# Designing a minibinder against an RNA 2',3'-cyclic phosphodiesterase

The target is the RNA 2',3'-cyclic phosphodiesterase from Marinobacterium.

Target sequence: MEENKPANRLFIAIDLSEAIQTLVARRLPELRDIRWVAPERLHLTLAFIGELKEEQMQPLDTALSDIAFQPFELELNRVGTFSHGTLWIGCEPCDPLVELRSKIREALKLLNITLDPRPYQPHITLAYNKEPLAEHTIAQLDAELLPEPIEMVVDQFALKNSILNNGNAPIHQVIRLYNAAN

Starting binder sequence: QSAFLAALEALLFAFQSGRISASEFLRELQEIYEEFREFRARSGSSSSDEDDADFDDFFQFMMDAATDFSSEEIAEKFRLFLRRLRRRARRQ

All structures and outcomes here are computational predictions, and none has been confirmed by experiment.

## Asp57Ser and Phe58Ile

What happens when Asp57Ser and Phe58Ile shrink neighboring side chains in the binder's third helix? The design comes out behind the starting sequence in the prediction. Ser57 keeps a hydrogen bond to target Ser83 and adds bonds to His84, but Ile58 loses the contact that Phe58 makes with that histidine. The new bonds may not repay the missing ring, and the start remains the running best.

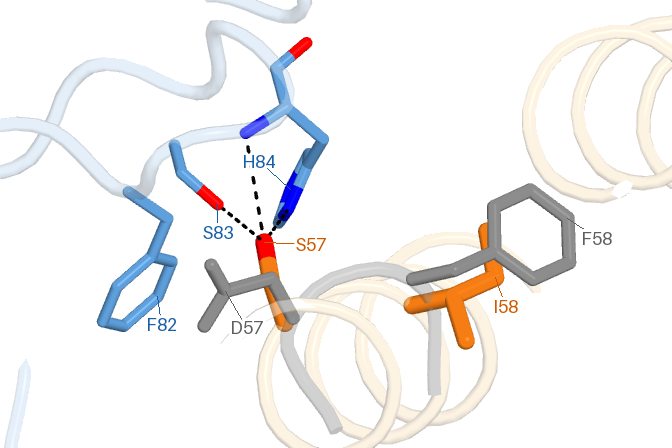
Asp57Ser and Phe58Ile with target Phe82, Ser83 and His84, with old side chains gray, new ones orange and target residues blue. In every panel, a dashed line is a polar contact in that particular model; the text counts only contacts that most of the models share.

## Ser23Thr and Ala65Gly

How does the binder fare with Ser23Thr in its second helix and Ala65Gly in its third? The calculation disfavors the pair. Thr23 repeats serine's contacts with target Asn8, Gly50 and Glu51, and position 65 only grazes target Tyr128 either way. Glycine may loosen the helix, and binder Leu26 also loses touch with target Phe48.

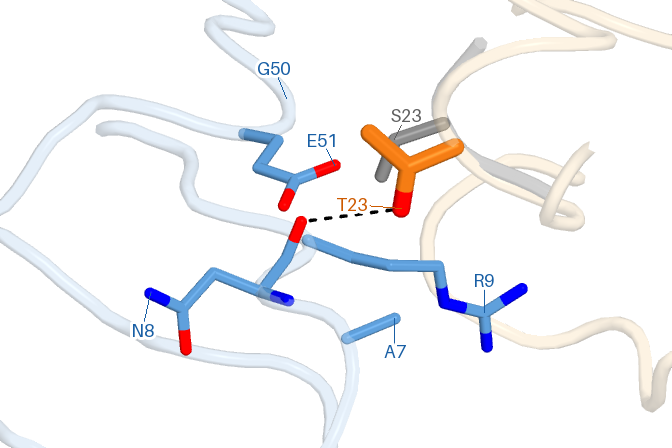
Ser23Thr with target Asn8, Gly50 and Glu51.

## Asp64Asn and Glu73His

What if Asp64Asn and Glu73His remove negative charges from the third and fourth helices? The modelled interface deteriorates sharply, and the binder cannot be placed reliably. In the running best, Asp64 hydrogen-bonds to target His123, and Glu73 forms a salt bridge with target Arg35. Either charge could matter, but this design cannot separate them.

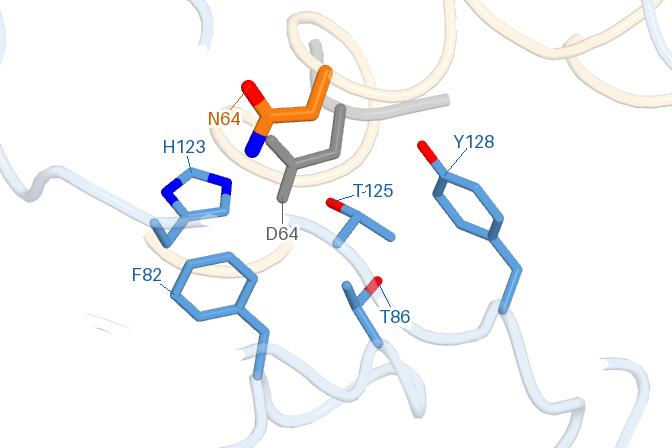
Asp64Asn with target His123, Thr125 and Tyr128.

## Phe61Tyr and Glu73Asp

Does adding a hydroxyl with Phe61Tyr, while shortening an acid with Glu73Asp, help or hurt? This design falls behind in the prediction. Tyr61 still lies against target His84 and Tyr128 but leaves Gly85. Asp73 keeps its charge yet loses the salt bridge to target Arg35, which suggests that the bridge needs glutamate's reach.

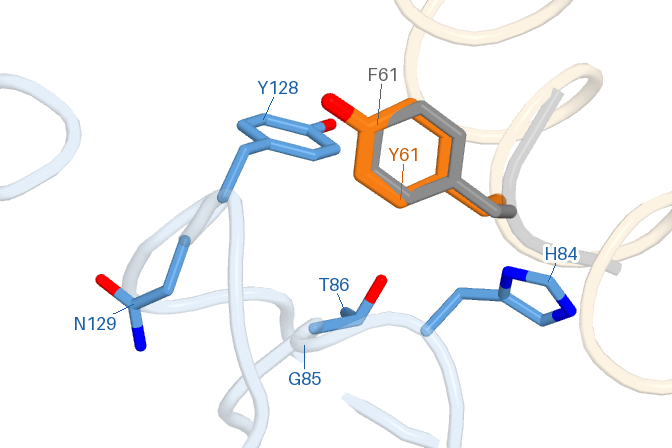
Phe61Tyr with target His84, Gly85 and Tyr128.

## Tyr33Phe and Ile74Glu

What follows from Tyr33Phe in the second helix and Ile74Glu in the fourth? The pair is strongly disfavored by the calculation, which finds no dependable arrangement of the complex. Beforehand, Tyr33 rests against target Arg118, and Ile74 merely brushes target Arg9. These modest contacts do not explain so large a drop, though a charge replacing isoleucine might disturb the binder's own fold.

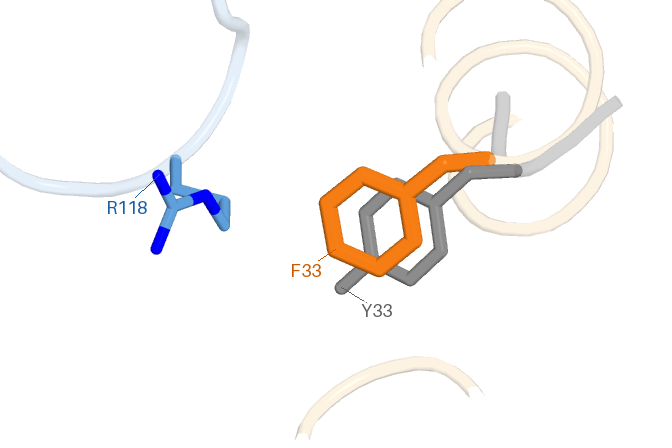
Tyr33Phe, laid onto the earlier design's pose, with target Arg118.

## Asp54Arg and Asp68Ile

How does the third helix respond to Asp54Arg and Asp68Ile? The design lands far behind in the prediction, with its placement uncertain. In the running best, Asp54 hydrogen-bonds to target His84, while Asp68 forms a salt bridge with target Arg41 and a hydrogen bond with Tyr128. Reversing one charge and removing the other plausibly disrupts these polar pairings.

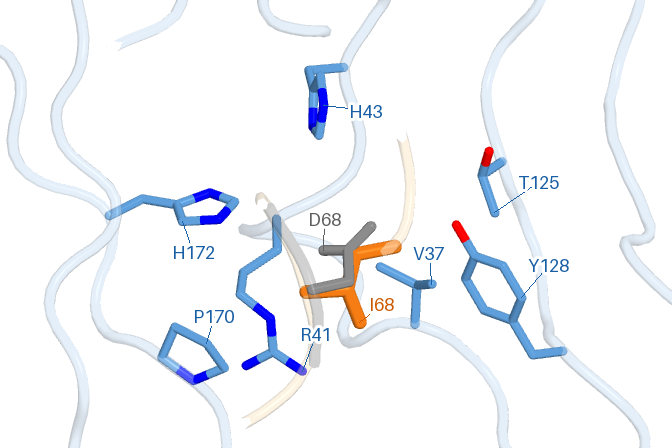
Asp68Ile with target Arg41, Tyr128 and His172.

## Leu26Phe and Met63Tyr

What do the aromatic replacements Leu26Phe and Met63Tyr do in the second and third helices? The modelled interface deteriorates. Both positions still meet target Phe48, and Tyr63 also reaches target Asp116 and Arg118. However, hydrogen bonds from binder Ser21 and the Asp54 backbone disappear, so the added bulk may strain the fit elsewhere.

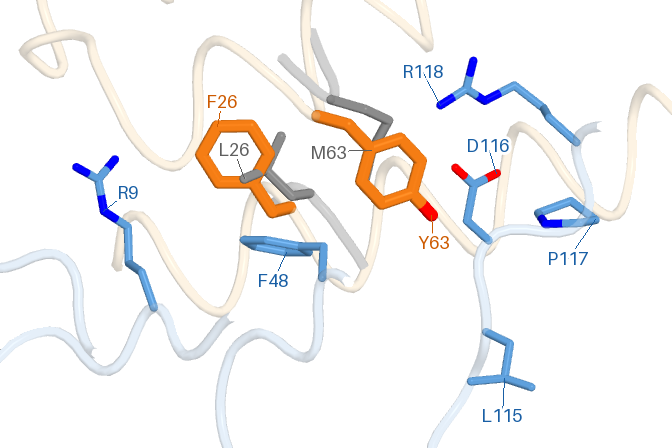
Met63Tyr and Leu26Phe with target Phe48, Asp116 and Arg118.

## Ala22Val and Thr67Ile

What do the aliphatic replacements Ala22Val and Thr67Ile do in those same helices? The design comes out far ahead in the prediction and becomes the running best. Val22 presses against target Arg9, which alanine hardly reaches. Ile67 retains threonine's contacts with target Phe11 and Phe48 and its backbone hydrogen bonds to Ser162 and His172, and now also leans on His172.

A larger nonpolar side chain plausibly suits this ring-lined site better than threonine's hydroxyl does. The replacements arrive together, however, so neither can claim the gain alone.

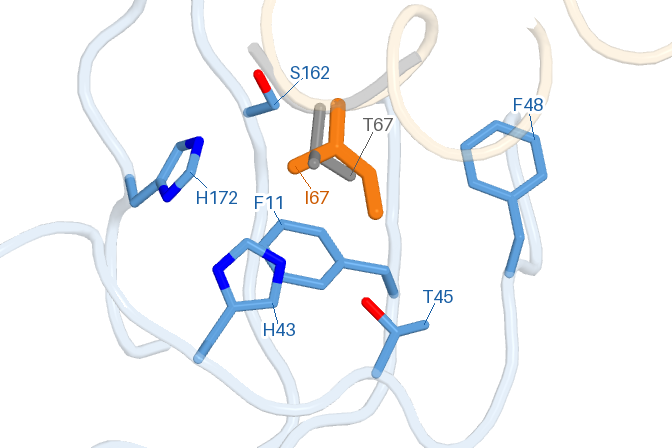
Thr67Ile with target Phe11, Phe48, Ser162 and His172.

## Phe61Leu and Lys77Tyr

Suppose Phe61Leu takes a ring from the third helix and Lys77Tyr adds one to the fourth: which way does the design move? The modelled interface improves, and both replacements join the running best. Leu61 preserves the contact with target Tyr128. Whereas Lys77 has no lasting partner, Tyr77 settles against target Tyr128 and Lys130, and binder Glu76 also meets that lysine. The ring may offer useful surface while removing a positive charge near another.

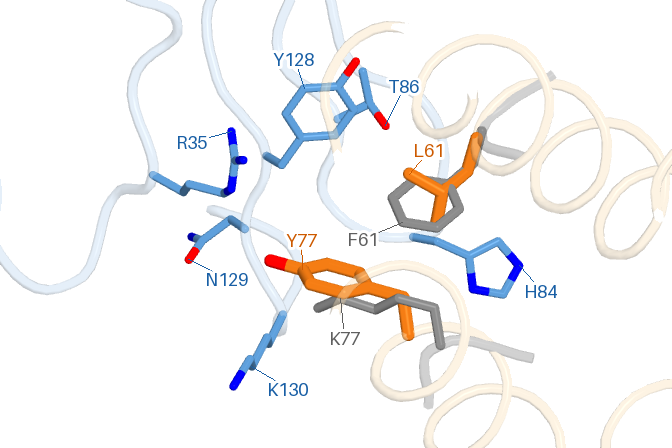
Phe61Leu and Lys77Tyr with target Tyr128 and Lys130.

## Glu34Phe and Ile74Trp

What comes of adding rings to the second and fourth helices through Glu34Phe and Ile74Trp? The calculation disfavors them relative to the new running best. Glu34 and Ile74 only skim target Pro117 and Arg9, respectively, and neither ring finds a stable target partner. Binder Ile67 also loses a recently gained contact with target Thr45. Bulk at these margins appears to offer the interface nothing.

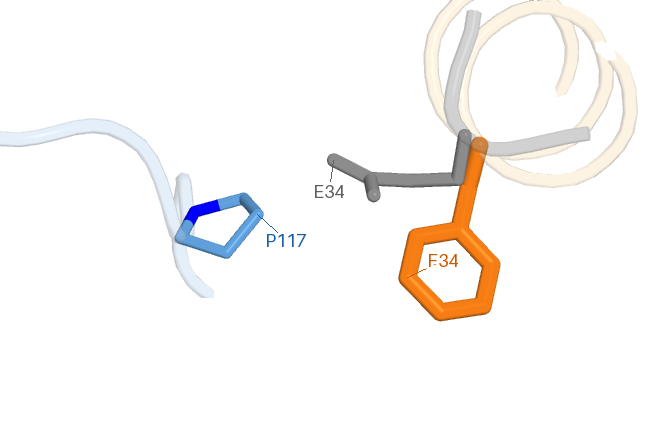
Glu34Phe with target Pro117.

## Ser21Thr and Asp56Ser

Where do Ser21Thr, in a loop, and Asp56Ser, in the third helix, leave the design? It is about level in the prediction, so the running best stands. Thr21 keeps the hydrogen bond to target Glu51 and adds some packing there. Ser56 hydrogen-bonds to target Arg118, which Asp56 scarcely contacts. Extra contacts evidently need not bring a gain.

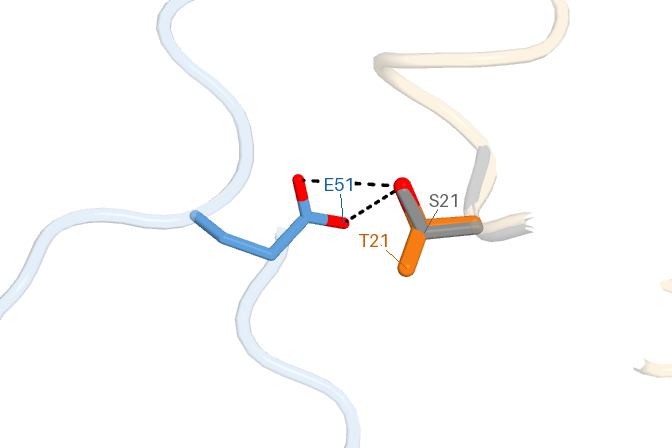
Ser21Thr with target Glu51.

## Ile67Gly and Arg84Gln

What is the effect of Ile67Gly together with Arg84Gln in the fourth helix? The modelled interface deteriorates. Gly67 keeps the backbone hydrogen bonds but gives up the packing against target Phe11, Thr45, Phe48 and His172. Gln84 still bonds to target His84 but no longer to the backbone of Lys130. This fits the idea that position 67 should fill its site, although either loss may contribute.

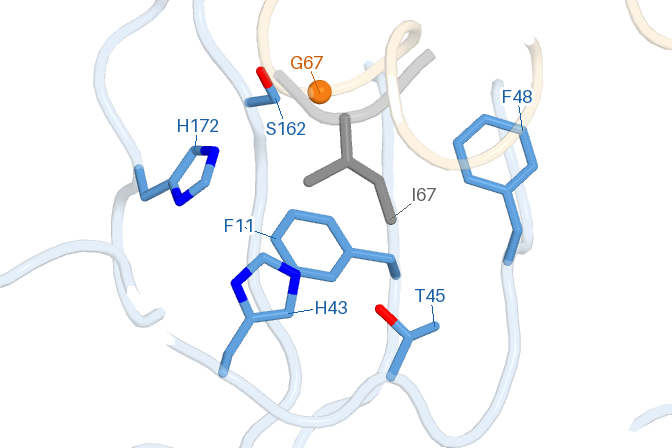
Ile67Gly with target Phe11, Thr45, Phe48 and His172.

## Gln60Trp and Asp68Gln

How do Gln60Trp and Asp68Gln, both in the third helix, compare with the running best? They are heavily disfavored by the calculation, and the binder shifts position. Gln60 sits against target Phe82 and His123, whereas Trp60 meets target Phe48 and the stretch from Thr114 to Arg118. Gln68 hydrogen-bonds to target Arg41 instead of Arg35 and Tyr128. Tryptophan may be too large for the original site, though losing Asp68 could matter as well.

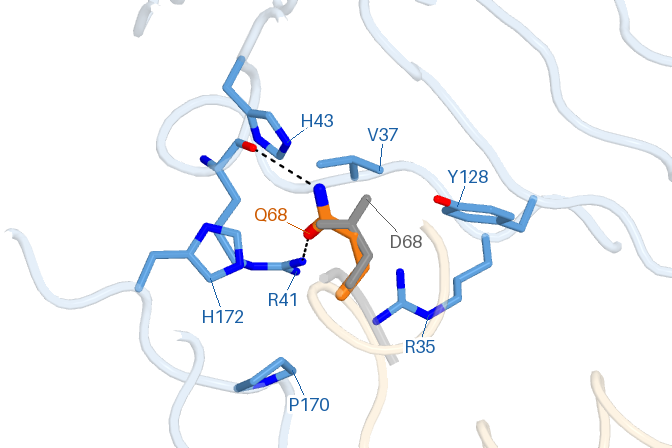
Asp68Gln with target Arg35, Val37, Arg41 and Tyr128.

## Asp64Pro and Ile74Met

What about Asp64Pro in the third helix with Ile74Met in the fourth? This design comes out far behind in the prediction. Pro64 retains a backbone hydrogen bond to target Tyr128 but loses aspartate's bonds to His123 and Thr125. Met74, like isoleucine, hardly reaches target Arg9. Proline may also distort the helix, which would explain why binder Asp54 and Phe58 release target His84.

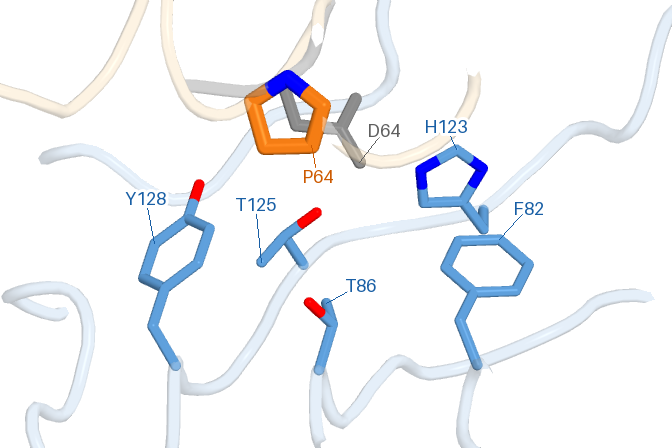
Asp64Pro with target His123, Thr125 and Tyr128.

## Gln60Met and Phe81Tyr

How does Gln60Met perform alongside Phe81Tyr in the fourth helix? The calculation is essentially indifferent, and neither replacement is kept. Met60 stays against target Phe82 and His123 but drops the hydrogen bond to Arg118, which gains one from binder Gln30. Tyr81 meets target His84 as phenylalanine does. Shape may therefore matter more than polarity at position 60.

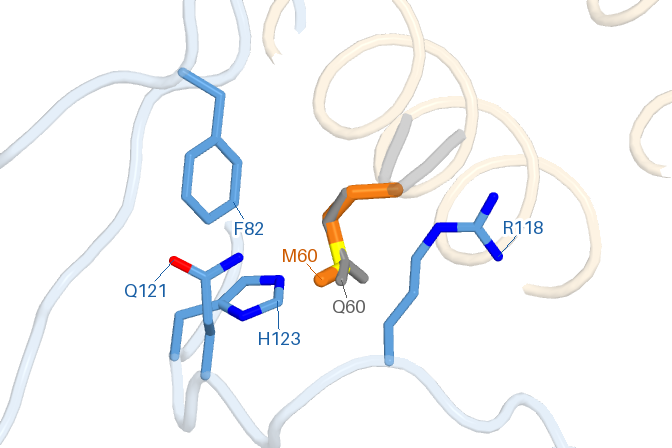
Gln60Met with target Phe82, Arg118 and His123.

## What this target wants from a binder

The best design overall carries Ala22Val, Phe61Leu, Thr67Ile and Lys77Tyr. It comes out far ahead of the start in the prediction, with a confidently modelled interface.

Final binder sequence: QSAFLAALEALLFAFQSGRISVSEFLRELQEIYEEFREFRARSGSSSSDEDDADFDDFFQLMMDAAIDFSSEEIAEYFRLFLRRLRRRARRQ

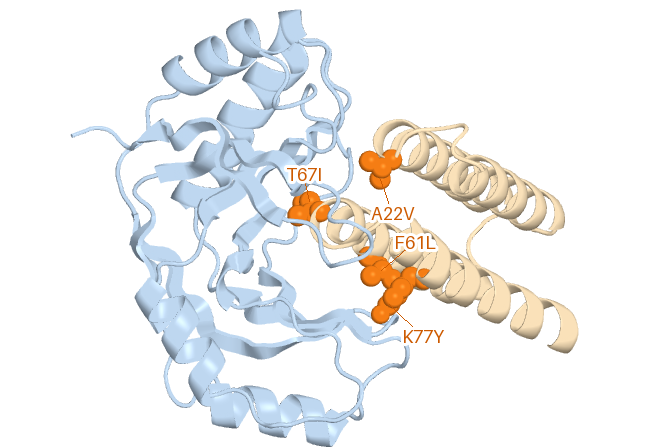
The final complex, with the target pale blue, the binder pale orange and side chains that differ from the start as orange spheres.

The predictions favor an interface built around the binder's third helix. They favor a branched nonpolar side chain at position 67, among target Phe11, Thr45, Phe48 and His172, together with valine at 22 against target Arg9. They also favor leucine at 61 with tyrosine at 77, covering target Tyr128 and Lys130.

Around this packing, the favored designs keep their acidic residues: Asp64 for target His123 and Thr125, Asp68 for target Tyr128, Asp54 for target His84, and the longer Glu73 for target Arg35. They also keep Phe58 and Arg84 beside target His84, and a slender side chain, glutamine or methionine, appears to suit position 60.

The predictions disfavor designs that remove or shorten those acids, put proline or glycine in the third helix, or add aromatic bulk at 26 and 63, at 34 and 74, or at 60. Because every design changes two residues at once, each preference for a single position remains an inference.